# Fitting a minibinder to an aldolase surface

A patch of protein surface that mixes greasy side chains with acids, bases and amides poses a chemical problem: a binder must cover the nonpolar parts without stranding polar groups away from water. Here a 64-residue minibinder faces such a patch of helices and loops on the bifunctional 4-hydroxy-2-oxoglutarate aldolase/2-dehydro-3-deoxy-phosphogluconate aldolase from Alicyclobacillaceae. All structures and binding outcomes are computed, not measured.

Target sequence: MSRSEVLEEIRTTGLIAILRGYAGRAVPSIVESLIAGGCRAVEVTMNSESAVDLIAELAERFKGRAQIGAGTVLSPQDAEHAIRAGAAFLVAPNLNPQVLQVANTKGCAVFPGAMTPTEIEQAYSLGADAVKVFPSDVLGPAYIRAVRAPLPHIPLVPTGGVSQENAADYIRAGAIAVGVGSHLVPKAATDGTMPQLVQTATEEFLAVIQSAKRALSPS

Starting binder: SDFDDWTDEEKIAELERIAVALYKLLMRMKKAGAPGEAQEAVEELIEYLGEEAKELQEELEEES

The predicted pose of the binder on its target:
């Protein structure tokens, strides 16, 4: 799947699920349940236990059903390892030009993190497919709306503190998708024993996102 | 009691069914603007069910 097809799948659902700090044995069950709930993009953070092996397992297992990406990609070496493992996209909390160079050379979708208009514009000019606005909980959806006014051509993915209560506000502010970590998977389900709870929570989150997206479209 | 006669697998499945129902209730409560104290009570019950299911799952894994 091309970088543009990966981006369009993310834009369609409006959600990137972020898996940070889960026990490695629980992650495949959680991902299955996220996908059953309608999620189509899942990132495994590179600082997770056995992240490269886990990405390889998930990318193969869920091929054709969802895009598996790598998060917290801070170095070109991490970028190369993640892509080699089968990651369809790379996400970072920051803008490292060497990471973008690896992604661009390999034809892999990349979503560097940025906060300010200068950083956001620079990330996009260096070839980012979309820009992760992180940490978004600091300034909220109003900030996204403000940045979008002069930079309407740059796709934004607010990340950090996104919840069921504010996800719609981010979408209405012009975000193409949101990145969601701890607020997506109920605490009761983080060990993988409650797959239907994860599926239900995902369905509810996507319903909020999709309702907001429909409200932005002409009837 | 009937619950005590169930296998651990059956108990885990029932705890999850209840947790899903409570989660859906919680989402309706949030949408309706229910008091935060009431929402917290439902959240705590969901977490209690999660802890019970986790303990049963660990027992199953020890037995196999």

Each design is made from the best design so far and compared with it.

## Design 1

What happens when the binder's isoleucine 12 goes to tryptophan, glutamate 16 to alanine and methionine 27 to glutamine?

Predicted affinity is far lower, and the starting design stays. The variant has no reliable bound position. Originally, Ile12 grazes the target's Thr193 and Met27 rests on its Glu204. Glu16 lies against the target's Met194, Pro195 and Gln196 and hydrogen-bonds to the backbone of Gln196 and Leu197. Alanine's side chain cannot make those bonds, a plausible cause, though any of the mutations could contribute.

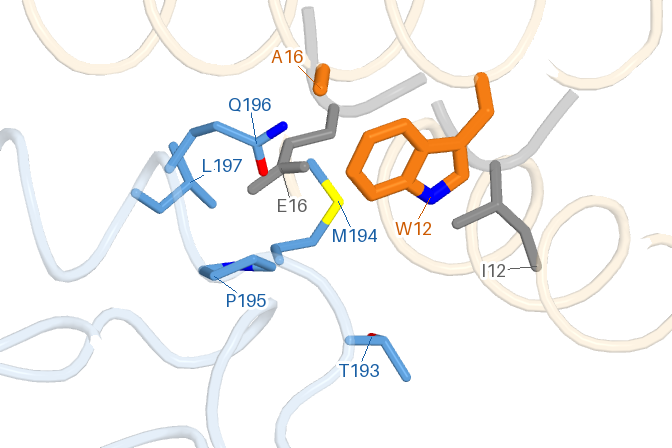
Glutamate 16 to alanine and isoleucine 12 to tryptophan near target residues Thr193 to Leu197, with old side chains gray, new ones orange and the target blue. Dashes in these pictures mark polar contacts in a single prediction; the description keeps to bonds found in a majority of the models.

## Design 2

Does changing glutamate 61 to histidine, in the binder's second helix, matter?

Predicted binding is essentially unchanged, and the mutation is not kept. Neither side chain makes lasting contact with the target, which may explain why the charge is dispensable.

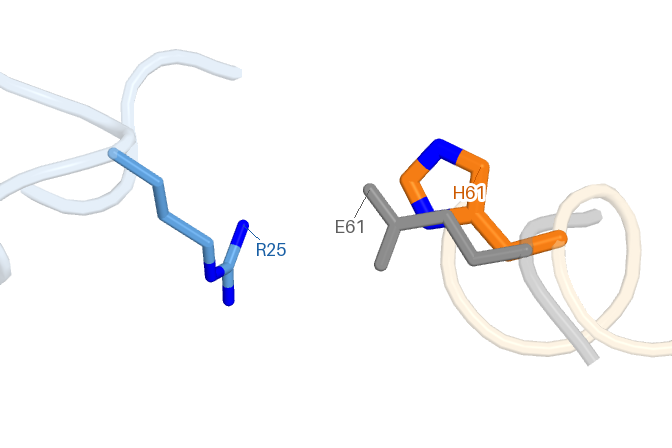
Glutamate 61 to histidine, with the target's Arg25.

## Design 3

What comes of changing glutamate 16 to aspartate in the first helix?

The binder is predicted to bind more tightly, and this becomes the best design so far. Asp16 gives up the contact with the target's Pro195 but still lies against Met194 and Gln196 and keeps the backbone hydrogen bonds to Gln196 and Leu197. Carboxylates are good partners for backbone NH groups, and the shorter side chain may make these bonds with less flexibility to lose.

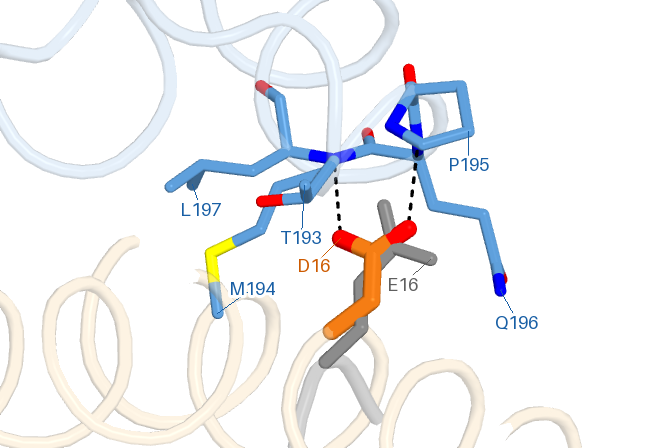
Glutamate 16 to aspartate beside target residues Thr193 to Leu197.

## Design 4

How does the binder fare with glutamate 40 to aspartate and glutamate 47 to asparagine, both in the second helix?

There is a predicted gain, and both mutations are carried forward. Position 40 has no stable target contact either way, while Asn47, like the glutamate before it, only brushes the target's Lys187 and Ala188. The contacts do not explain the gain, and neither mutation can be credited alone.

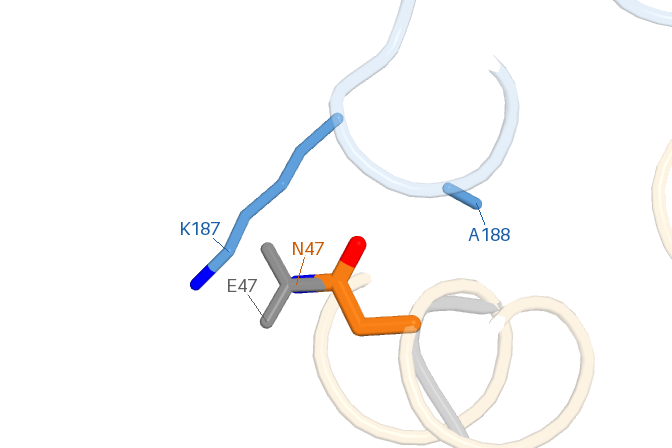
Glutamate 47 to asparagine near the target's Lys187 and Ala188.

## Design 5

What is the effect of methionine 27 to arginine in the first helix?

The modelled interaction holds about level, so Met27 stays. Where methionine rests on the target's Glu204, arginine forms a salt bridge with it and also packs against Gln164. However, the binder's Lys30 loses its salt bridge to the target's Glu165, so one ion pair may simply offset the other.

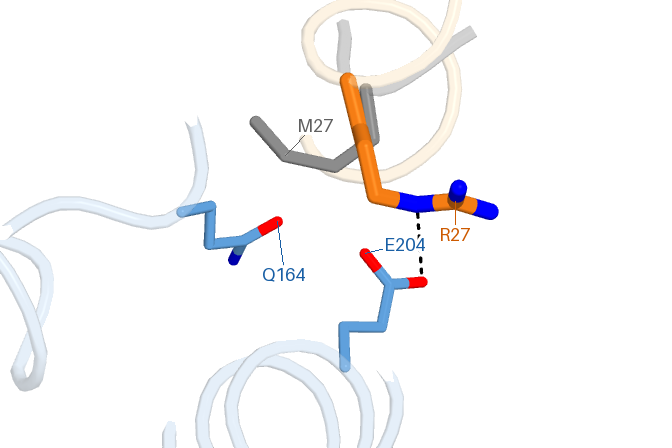
Methionine 27 to arginine, with the target's Gln164 and Glu204.

## Design 6

Does changing asparagine 47 to arginine alter binding?

It brings a large predicted loss, and Asn47 is retained. Asparagine skims the target's Lys187 and Ala188, whereas arginine skims only Ala188. The binder's Ile12 now packs against the target's Thr193, without rescuing the design. A long, positive side chain may be unwelcome so close to the positive Lys187.

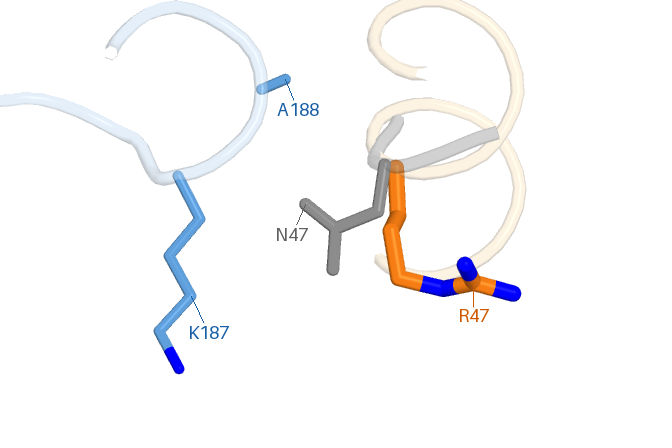
Asparagine 47 to arginine beside the target's Lys187 and Ala188.

## Design 7

What follows from aspartate 8 to lysine, lysine 24 to arginine and glutamate 61 to aspartate?

Predicted affinity is higher, and all three mutations enter the best design so far. Binder positions 8 and 61 hold no lasting target contact before or after. In the first helix, Arg24 lies against the target's Thr200 just as lysine does. No new contact at these positions accounts for the gain, which belongs to the set as a whole.

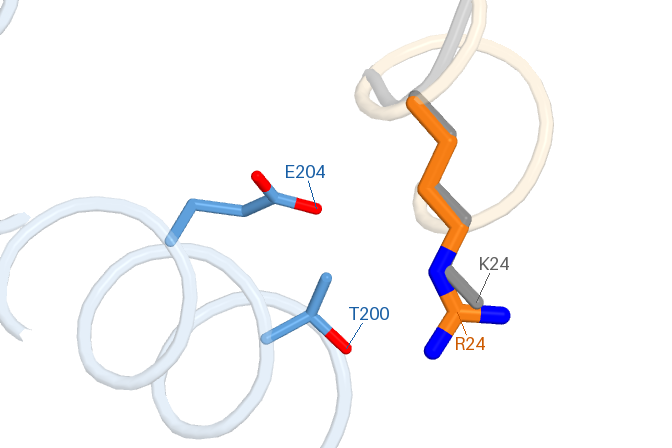
Lysine 24 to arginine, with the target's Thr200 and Glu204.

## Design 8

How do serine 1 to proline, alanine 21 to aspartate and methionine 27 to arginine work together?

This design is predicted to bind much more weakly and is dropped. Met27 by now only grazes the target's Gln164. Arg27 packs against and hydrogen-bonds to that glutamine and pairs with the target's Glu165, while the binder's Lys30 loses its own bridge to Glu165. Positions 1, at the chain's tip, and 21, in the first helix, make no stable target contact in either form. The contacts leave so large a loss unexplained.

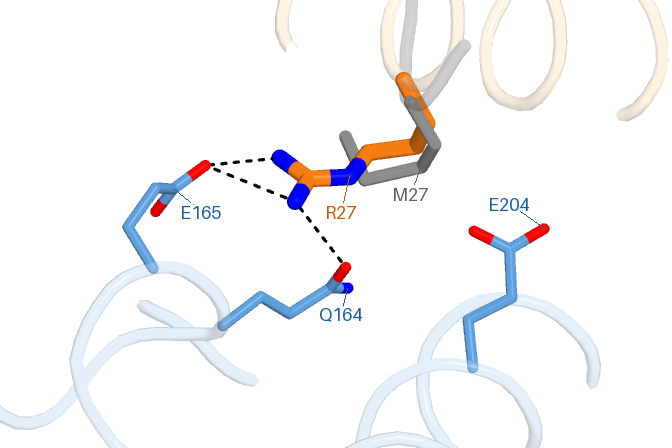
Methionine 27 to arginine near the target's Gln164, Glu165 and Glu204.

## Design 9

What if arginine 17 to alanine accompanies methionine 27 to arginine?

The modelled interaction gets weaker, and neither mutation is kept. Position 17, in the first helix, lightly touches the target's Gln196 as either residue. Arg27 again engages the target's Gln164 and Glu165, and the binder's Lys30 again loses its bridge. This design alone cannot say which mutation is responsible.

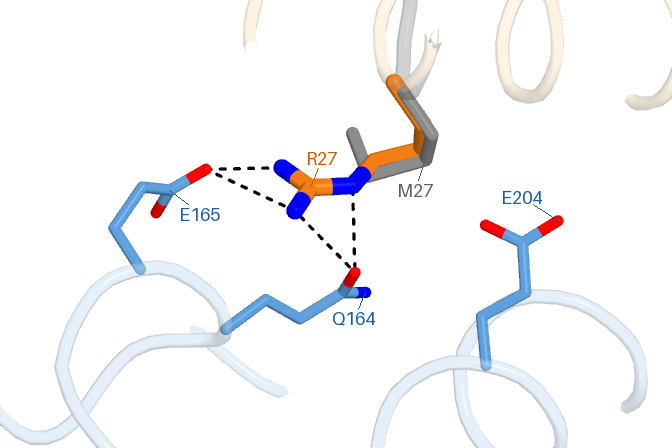
Methionine 27 to arginine, with the target's Gln164, Glu165 and Glu204.

## Design 10

What does methionine 27 to arginine do by itself in the best design so far?

Predicted affinity hardly moves, and Met27 remains. The same exchange occurs: Arg27 bonds to the target's Gln164 and Glu165 as Lys30 lets go of Glu165. Since this is about neutral, the losses in designs 8 and 9 probably involve the accompanying mutations: Pro1, Asp21 or both in one case, and Ala17 in the other.

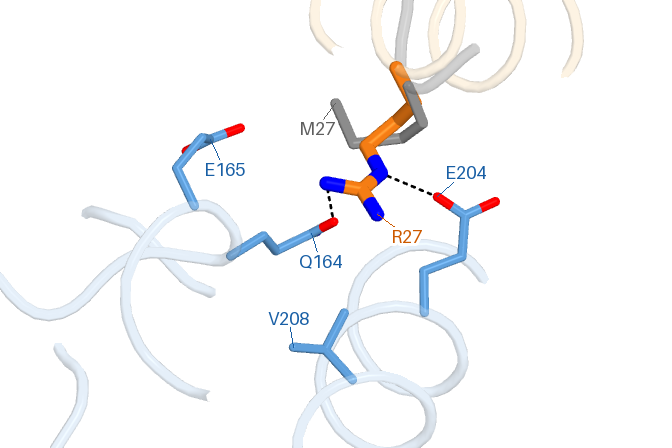
Methionine 27 to arginine amid the target's Gln164, Glu165, Glu204 and Val208.

## Design 11

Where does isoleucine 46 to lysine, in the second helix, lead?

The predicted loss is large, and Ile46 stays. Isoleucine lightly touches the target's Ala188 and Leu197, but with lysine the binder cannot be placed with confidence. Both target residues are nonpolar, so a charge here may be shielded from water without a partner. The binder's own helix packing could also suffer.

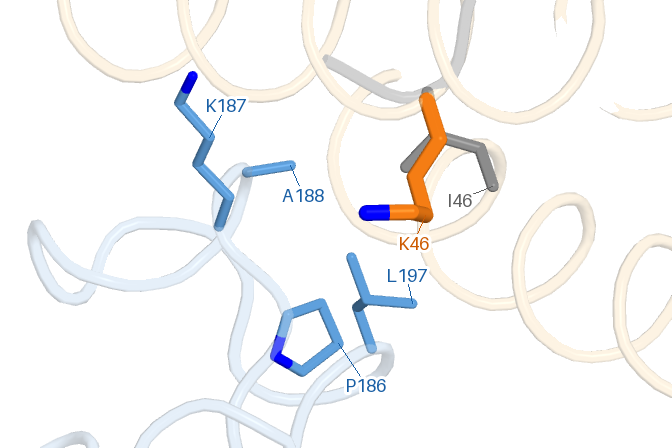
Isoleucine 46 to lysine, laid onto the earlier design's pose, near the target's Pro186, Lys187, Ala188 and Leu197.

## Design 12

How does the binder respond to arginine 24 to asparagine?

It is predicted to bind far more weakly, so Arg24 is kept. Arginine packs against the target's Thr200, which asparagine scarcely reaches. The binder's Tyr23 picks up contact with Thr200 but loses the target's Pro186 and Glu204. A long side chain, whether lysine or arginine, seems needed to cover Thr200 and may help keep the tyrosine seated.

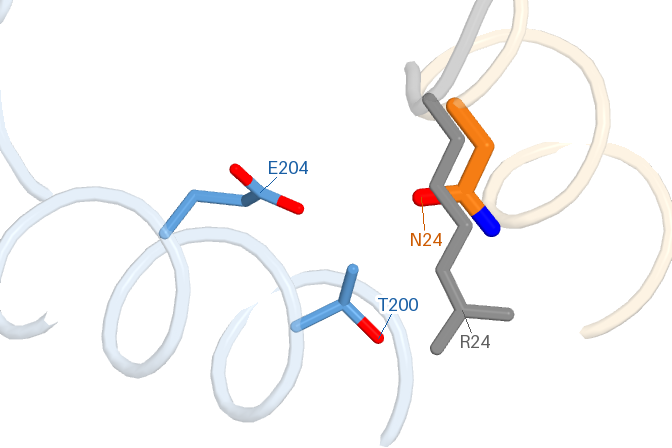
Arginine 24 to asparagine, with the target's Thr200 and Glu204.

## Design 13

What results from isoleucine 46 to glutamate?

The modelled interaction gets much weaker, and the mutation is discarded. Glu46 brushes the target's Pro186 as well as isoleucine's neighbors Ala188 and Leu197, and the salt bridge from the binder's Lys30 to the target's Glu165 disappears. With both charges faring badly, position 46 probably needs a nonpolar side chain despite its light contacts.

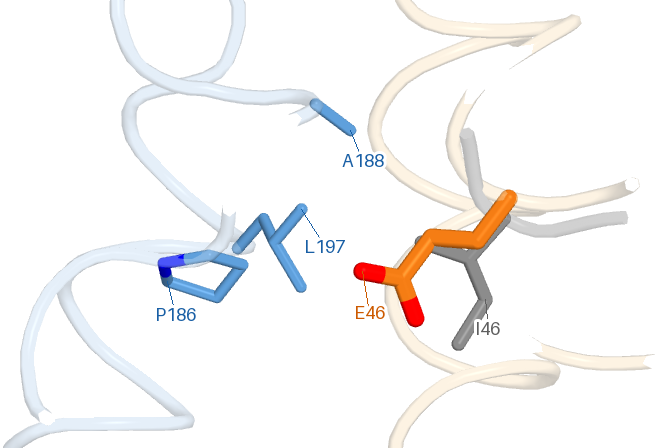
Isoleucine 46 to glutamate near the target's Pro186, Ala188 and Leu197.

## Design 14

What happens with tyrosine 23 to arginine and glutamine 57 to methionine?

Predicted affinity falls sharply, and neither mutation is adopted. No dependable binding arrangement emerges. Tyr23, in the first helix, normally hydrogen-bonds to the target's Gln164 and packs against Pro186, Leu197, Ala201 and Glu204. Gln57, in the second, rests on the target's Thr193. Replacing an aromatic ring with a charge in largely nonpolar surroundings is the likelier cause, though the mutations are not tested separately.

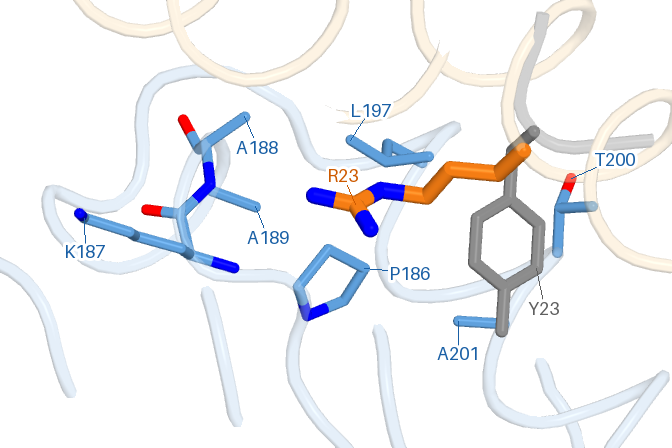
Tyrosine 23 to arginine, laid onto the earlier design's pose, among target residues including Pro186, Leu197, Thr200 and Ala201.

## Design 15

Does arginine 17 to histidine make a difference?

Predicted binding stays about the same, and Arg17 is retained. Both residues just graze the target's Gln196, although with histidine the binder's Tyr23 loses contact with the target's Pro186. Taken with the alanine in design 9, this suggests that a sizeable side chain matters more here than a full positive charge.

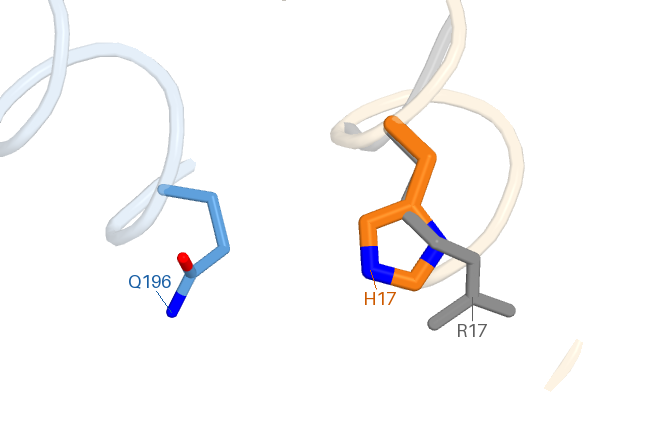
Arginine 17 to histidine beside the target's Gln196.

## What this target wants from a binder

The best design overall is design 7, which carries Lys8, Asp16, Arg24, Asp40, Asn47 and Asp61. It is predicted to bind far more tightly than the starting design, with a confidently modelled interface.

Final binder: SDFDDWTKEEKIAELDRIAVALYRLLMRMKKAGAPGEAQDAVEELINYLGEEAKELQEELDEES

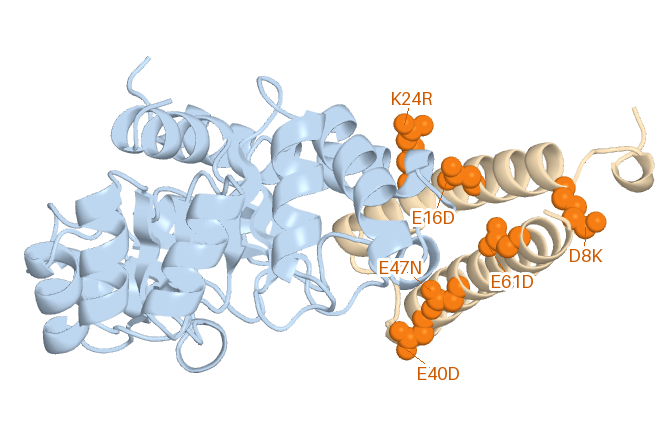
The final complex, with the target pale blue, the binder pale orange and side chains that differ from the start as orange spheres.

The binder's first helix carries most of the interface. The predictions favor a short carboxylate at position 16 for the target's backbone at Gln196 and Leu197, and a long side chain at 24 to cover Thr200. They also appear to favor Tyr23, which spans Pro186, Leu197, Ala201 and Glu204 and bonds to Gln164. The small, nonpolar Ala19 and Val20, never varied, cover the target's Met194, Gln196, Leu197 and Thr200, and Lys30 pairs with Glu165.

In the second helix, the predictions favor nonpolar Ile46 and accommodate neutral Asn47, which packs against the target's Lys187 in the final model. The binder's Lys54 and Gln57 rest on the target's Asp191 and Thr193.

The predictions argue against a charge at binder position 46, arginine at 47, a short side chain at 24 and probably alanine at 17. Arginine at 27 offers no predicted advantage, since its new salt bridge consistently comes with the loss of an existing one.